The binder covered a mostly helical surface of a PilZ domain-containing protein, where exposed hydrophobic side chains lie among glutamines and glutamates. All structures and effects described here are computed predictions, and none has been checked by experiment.

Target sequence: MGRFIPHPDDVPVELTLRKHACISRQRLHTISLGGMACNYHRAWRRGTALEVRMPTLGENACYNGYVAWCLRRKHGYLVGIAFIDEQTLFRARMSEQVCQIARYCHLHEPQAEQRQIEVLAQQWVEQHAAEFSHARVHQAFMQPALD

Starting binder sequence: MSLKEKIIKRLEKIKPLGKNAEKLVDEVLELIEKPSKRPAEKMDKILEKYGFTKKEFAKAYYRIFWVYFKYQ

Structure prediction before any mutation:
Amino acid sequence: MGRFIPHPDDVPVELTLRKHACISRQRLHTISLGGMACNYHRAWRRGTALEVRMPTLGENACYNGYVAWCLRRKHGYLVGIAFIDEQTLFRARMSEQVCQIARYCHLHEPQAEQRQIEVLAQQWVEQHAAEFSHARVHQAFMQPALD
Amino acid sequence: MSLKEKIIKRLEKIKPLGKNAEKLVDEVLELIEKPSKRPAEKMDKILEKYGFTKKEFAKAYYRIFWVYFKYQ
Repeated sequence: MGRFIPHPDDVPVELTLRKHACISRQRLHTISLGGMACNYHRAWRRGTALEVRMPTLGENACYNGYVAWCLRRKHGYLVGIAFIDEQTLFRARMSEQVCQIARYCHLHEPQAEQRQIEVLAQQWVEQHAAEFSHARVHQAFMQPALD
Repeated sequence: MSLKEKIIKRLEKIKPLGKNAEKLVDEVLELIEKPSKRPAEKMDKILEKYGFTKKEFAKAYYRIFWVYFKYQ
């Protein structure tokens, strides 16, 4: 069963409808690989082709995927996004790790210089070392729909 | 300083790479950018090929990807 890694609420994420995306019969396979979960202000229909951007990391942090599930929350929605292939999932999960490290550094030393940022980043990695080298994380949502 | 040179510098904080430094980083960047299956396994094998132990993988991953996304 695929794991969906939660994106931090205080790090920007942008979801955009993909033009020219065909409905893919392979999306069920990509959902089983897992993906990303993020809070969002509007709902997205399951199967919708999306582009996920993480603007904190610049223009190259852009990943094609599909809505795997969407759950209504008290304030907005929790959107599960599967990525189009293993390579995209790998890059997206590495981007997520960088976002989480950047958030950790900002929370602990908001005015940190580059050297201090490197030290804080290493501290984060050491706390999560067993799982950082793979696309697994401590906190993940399982695919909520079984049938 | 180029992206490759930045990555080499950060990886050498873990261990010296010597003349293999550019070759390692070329393989890493090709893996990151080229579509492939099992990219996490392939990354681990590249790191093992160049002498990193499994205990060093997390340190290597963060130094590579931190540079890749923050300084590209």

The binder's fourth helix laid Y61, Y62, F65, W66 and F69 across a target patch that included F90, M94, V98 and V125. Its third helix also met target F90, and the stretch before it hydrogen-bonded to target Q87. Each trial changed the best binder so far, called the reference, which was initially the starting design.

## Trial 1: F65N/F69G

F65N/F69G, in the fourth helix, was predicted to impair binding. N65 kept target M94 and hydrogen-bonded to target Q97, but lost target F90. G69 only grazed target L57, where phenylalanine had also covered M94 and S95. The new polar bond probably could not repay the loss of two rings.

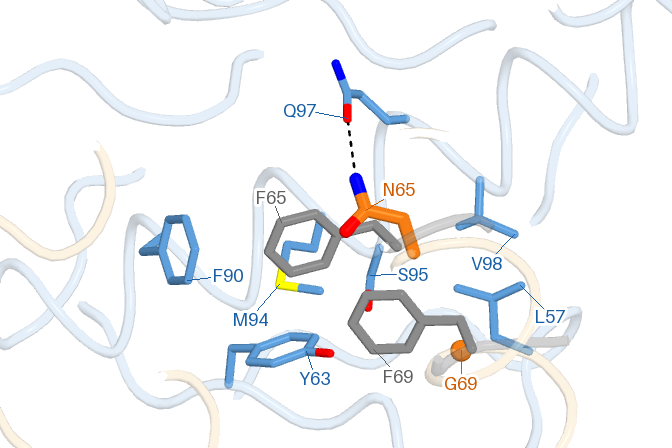
F65N/F69G near target L57, F90, M94 and Q97, with old side chains gray, new ones orange and target residues blue. In every panel, a dashed line is a polar contact in that particular model; some don't hold up in repeat predictions, and the text doesn't count them.

## Trial 2: A40L/A58S/W66Y

With A40L/A58S/W66Y, predicted binding was weaker. L40, in the third helix, reached target S133, but binder M43 and Y61 lost target F90. S58 made only glancing contacts. Y66 hardly engaged the target, whereas tryptophan had covered its V98, I101 and A102, suggesting that this patch needs the larger ring.

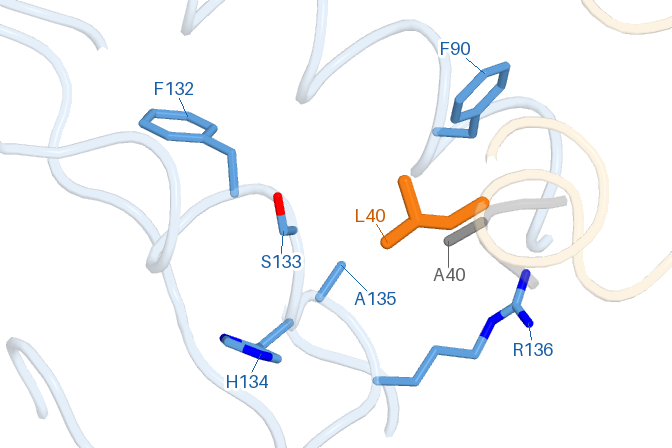
A40L beside target F90, F132 and S133.

## Trial 3: P39E/Y61F

P39E/Y61F was predicted to be severely damaging. No reliable bound arrangement emerged, so contacts cannot explain the result. P39 had rested against target E86, Q87 and F90, and a glutamate there might be repelled by E86, though the loss of the binder's Y61 hydroxyl could also have mattered.

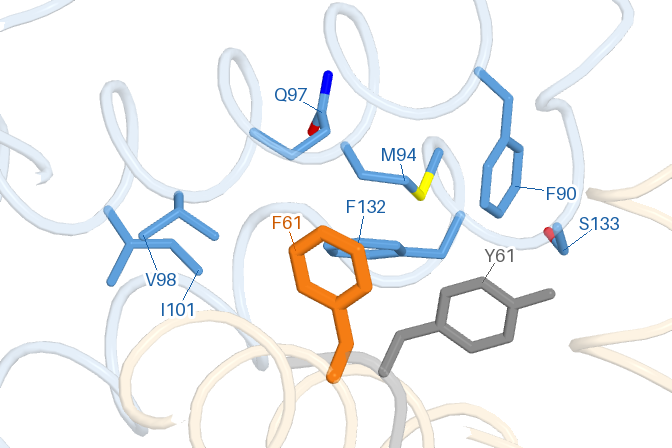
Y61F with target F90, M94, F132 and S133.

## Trial 4: Y62T/R63L

Y62T/R63L was predicted to improve binding, and became the reference. Tyrosine had lain against target A121, V125 and F132, while the smaller T62 hydrogen-bonded to target Q97 and touched I101, W124 and V125. L63 traded a hydrogen bond to target Q122 for nonpolar contact with V125. Together they may have let the fourth helix sit more snugly, although binder Y61 lost target F132 and S133.

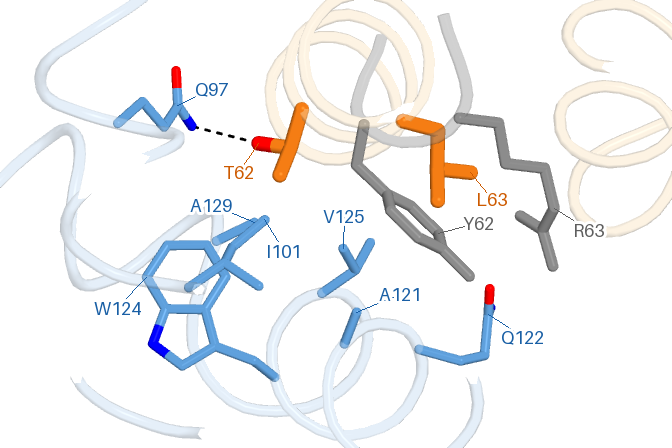
Y62T/R63L among target Q97, I101, Q122, W124 and V125.

## Trial 5: A40S/A58L/K59M/K70Y

Predicted affinity decreased sharply with A40S/A58L/K59M/K70Y. The complex could not be modelled with confidence, leaving the cause open. In the reference, binder A40 had touched target F90, A58 had faced target A129, and K59 had lain against target V125 and E126, where methionine would offer no complementary charge.

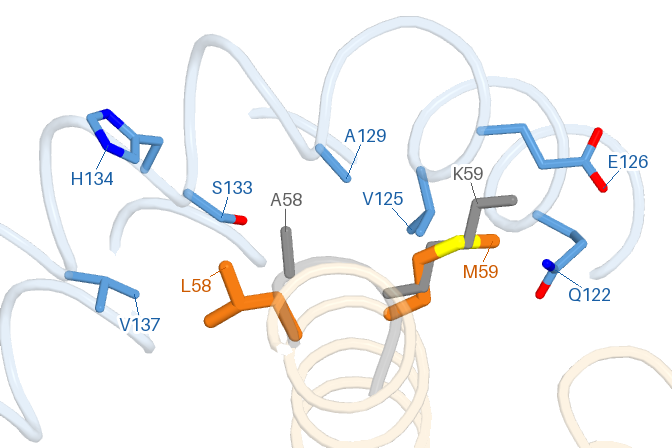
A58L/K59M near target V125, E126 and A129.

## Trial 6: K59R/F69L/Q72R

K59R/F69L/Q72R was predicted to be harmful. R59 left target V125 and E126 to hydrogen-bond with Q122. L69 exchanged target A61 for V98, and the terminal R72 lost a backbone hydrogen bond to target N60. Those losses apparently outweighed the gains, which included a salt bridge from binder K13 to target E118.

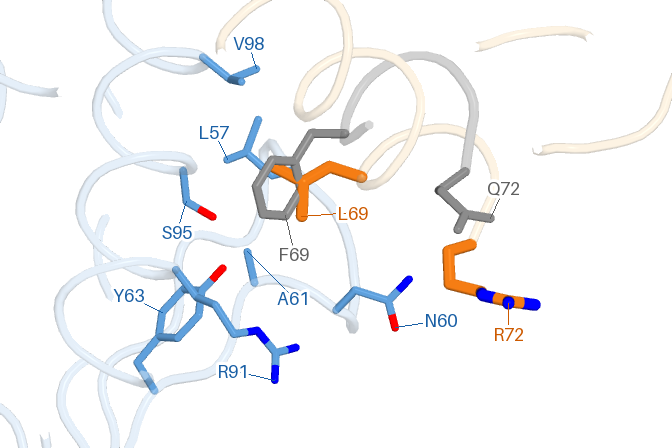
F69L/Q72R near target N60, A61, S95 and V98.

## Trial 7: R10Q/P35K/Y61A/F69M

Predicted binding was stronger with R10Q/P35K/Y61A/F69M, which became the new reference. Q10, in the first helix, replaced a salt bridge to target E118 with a hydrogen bond to Q122. In the loop, K35 paired with target D85. Binder A61 made no lasting contact, but the tyrosine had by then held only target M94. M69 spanned target A61, M94 and V98, perhaps because a flexible chain follows this surface better than a ring. No single change could be credited.

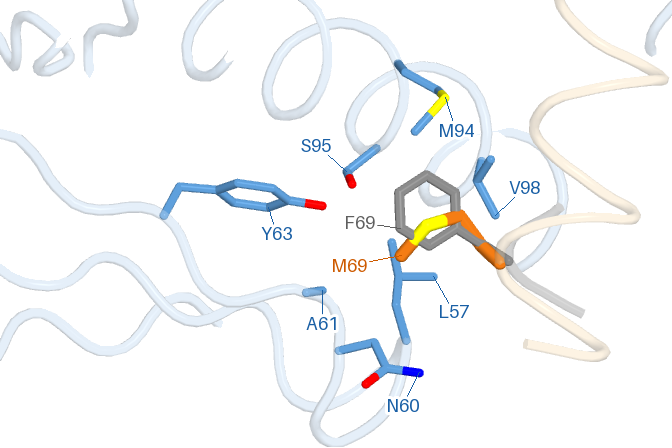
F69M beside target A61, M94, S95 and V98.

## Trial 8: L31M/K34L/K59T/F65Y

L31M/K34L/K59T/F65Y was predicted to impair binding greatly. In the second helix, M31 and L34 preserved backbone hydrogen bonds to target Q87. T59, however, lost the salt bridge to target E126, and Y65 kept target M94 but lost F90. The added hydroxyl may be unwelcome in that hydrophobic spot.

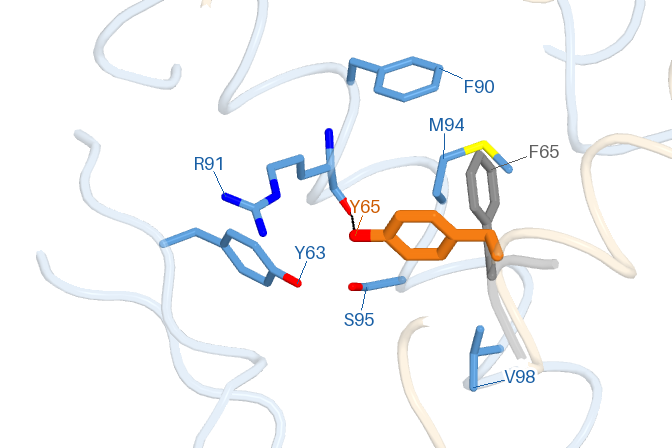
F65Y near target F90, R91 and M94.

## Trial 9: V28A/T62Y/M69F

V28A/T62Y/M69F brought a large decrease in predicted affinity. Binder position 28 had no stable target contact either way, though alanine might loosen the binder's own core. The other changes restored starting residues: Y62 gave up the hydrogen bond to target Q97, and F69 left target M94 and V98 for N60, Y63 and S95. This fitted a preference for threonine and methionine without separating their effects.

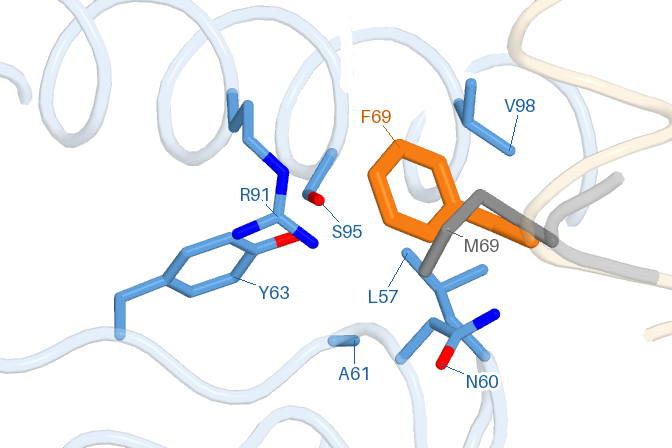
M69F among target N60, A61, Y63, S95 and V98.

## Trial 10: F65L/Q72Y

F65L/Q72Y was predicted to be very harmful. L65 touched target M94 but no longer F90, which binder M43 also lost. Y72 gave up the backbone hydrogen bond to target N60. Hydrophobicity alone therefore seemed insufficient at position 65, although the terminal change may have contributed.

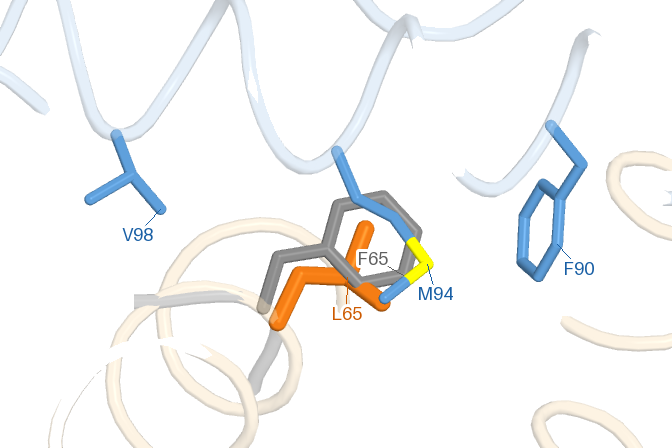
F65L beside target F90, M94 and V98.

## Trial 11: A58N/K70M

A58N/K70M was predicted to be tolerated, with no clear gain, and the reference stayed. Where alanine had touched target A129 and A130, N58 hydrogen-bonded to target Q97 and the A129 backbone. M70 exchanged a hydrogen bond to target Q114 for contact with L57 and V98. Gains and losses may have balanced, since burying polar groups costs them their bonds to water.

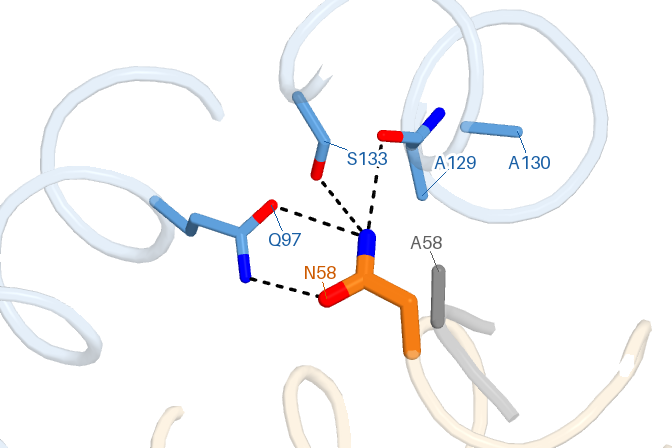
A58N near target Q97, A129 and A130.

## Trial 12: R38F/K70M

R38F/K70M was predicted to be harmless but no better, and was not kept. In the loop, F38 lost the backbone hydrogen bond to target E86 and scarcely touched it. M70 again left target Q114 for L57 and V98, so this hydrophobic contact recurred without an evident net benefit.

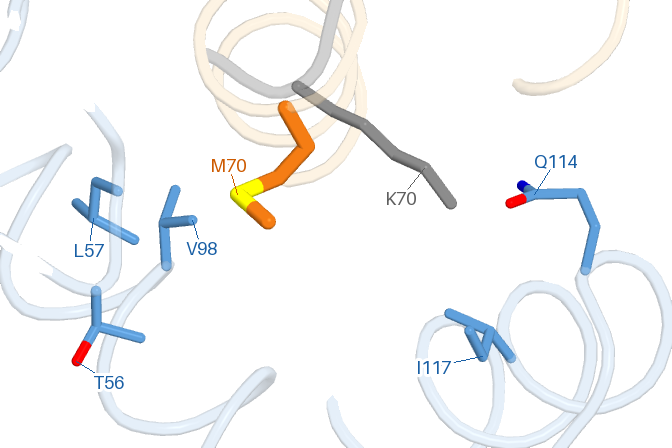
K70M with target L57, V98 and Q114.

## Trial 13: P39S/A58N/K70M

P39S/A58N/K70M was predicted to be advantageous, and became the reference. Only P39S separated it from trial 11, so serine made the difference in this setting. At the start of the third helix, S39 touched target Q87 and F90, where proline had touched E86 and F90. N58 and M70 made their earlier contacts, and N58 also reached target S133. Binder L31, I32 and K34 lost their backbone hydrogen bonds to target Q87, while K35 met target R91. Removing the rigid proline may have let this region settle differently.

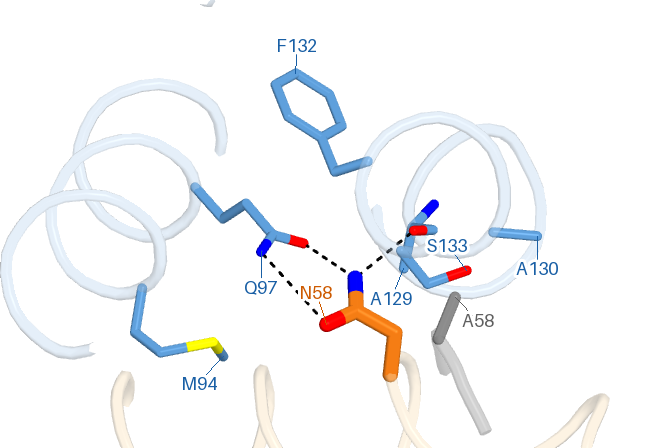
A58N with target Q97, A129 and S133.

## Trial 14: K37R/S39A/F65L

Predicted binding was far weaker with K37R/S39A/F65L. The model gave no trustworthy placement, so new contacts could not be read. Binder K37 had only brushed target E86 and Q87, while A39 removed a hydroxyl near Q87. L65, shared with trial 10, again removed the ring between target F90 and M94, making it a plausible contributor.

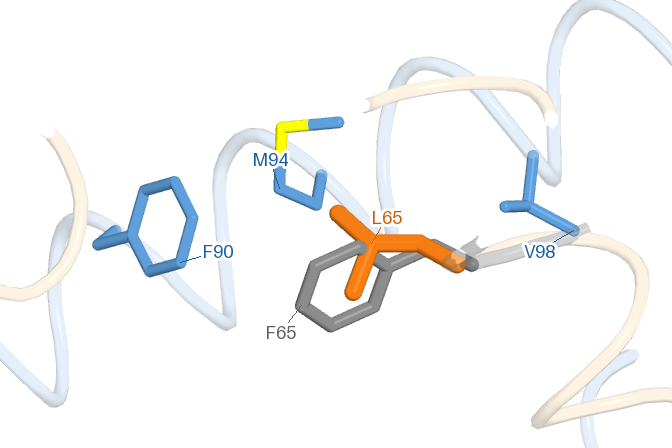
F65L near target F90, M94 and V98, with the variant laid onto the earlier design's pose.

## Trial 15: K9V/K59Y/L63I/M70V

K9V/K59Y/L63I/M70V was predicted to be highly damaging. V9 and Y59 lost salt bridges to target E118 and E126, respectively. I63 lost target Q122 and only skimmed V125, and V70 no longer reached target L57 or V98. The binder shifted, regaining backbone bonds to target Q87 while its first helix let go of Q122. Lost charges and the shorter reach of the branched side chains probably both counted.

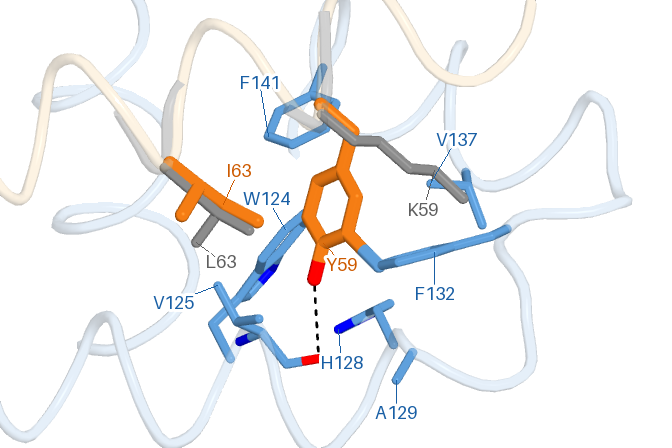
K59Y/L63I near target W124, V125 and A129, with the old binder laid onto the new pose.

## Trial 16: Q10N/I32E/M69H

Q10N/I32E/M69H left predicted affinity about the same, and the reference was retained. N10 preserved the hydrogen bonding to target Q122. E32 swapped a backbone hydrogen bond to target R91 for a salt bridge, perhaps offset by binder K35 lying close to that same positive charge. H69 kept target L57, A61 and V98 and hydrogen-bonded to S95, suggesting room for some polarity here.

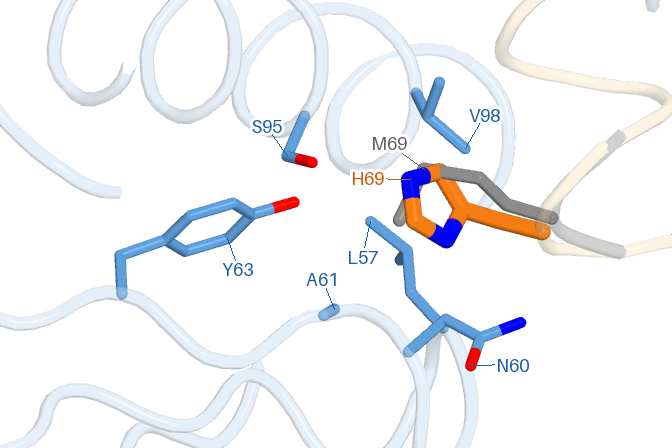
M69H among target L57, A61, S95 and V98.

## What the predictions favor

The best design came from trial 13 and carried R10Q/P35K/P39S/A58N/Y61A/Y62T/R63L/F69M/K70M. Its interface was modelled with confidence, and its predicted binding was far stronger than that of the starting design.

Final binder sequence: MSLKEKIIKQLEKIKPLGKNAEKLVDEVLELIEKKSKRSAEKMDKILEKYGFTKKEFNKAATLIFWVYMMYQ

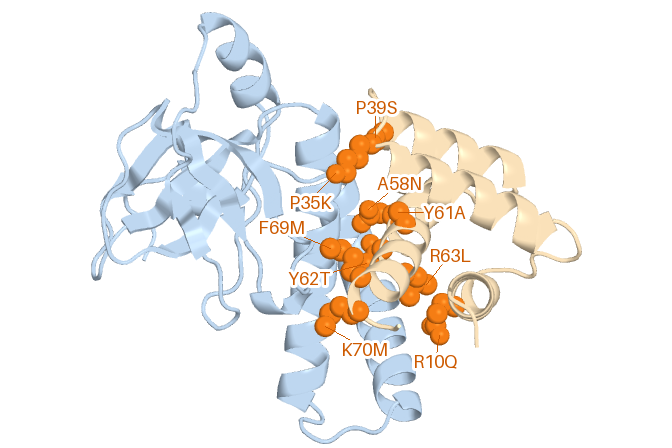
The final complex, with the target pale blue, the binder pale orange and side chains that differ from the start shown as orange spheres.

Most changes came in groups, so preferences at single positions remain inferences. The predictions favored a hydrophobic center on the binder's fourth helix: F65 against target F90 and M94, W66 over target V98 and I101, and L63 on target V125. Position 69 suited a side chain reaching both target A61 and V98, such as methionine or histidine. M70 added nearby contact but no clear benefit of its own.

Around that center, the predictions favored small or polar binder residues: threonine at 62 toward target Q97, an amide at 10 toward target Q122, and serine at 39 beside target Q87 and F90. Alanine at 61 and asparagine at 58 were accommodated. Binder K9 and K59 complemented target E118 and E126.

The changes to avoid were those seen only in designs with weaker predicted binding, chiefly replacing F65 or K59, shrinking W66, restoring tyrosine at 62, enlarging Q72, and placing glycine at 69 or glutamate at 39.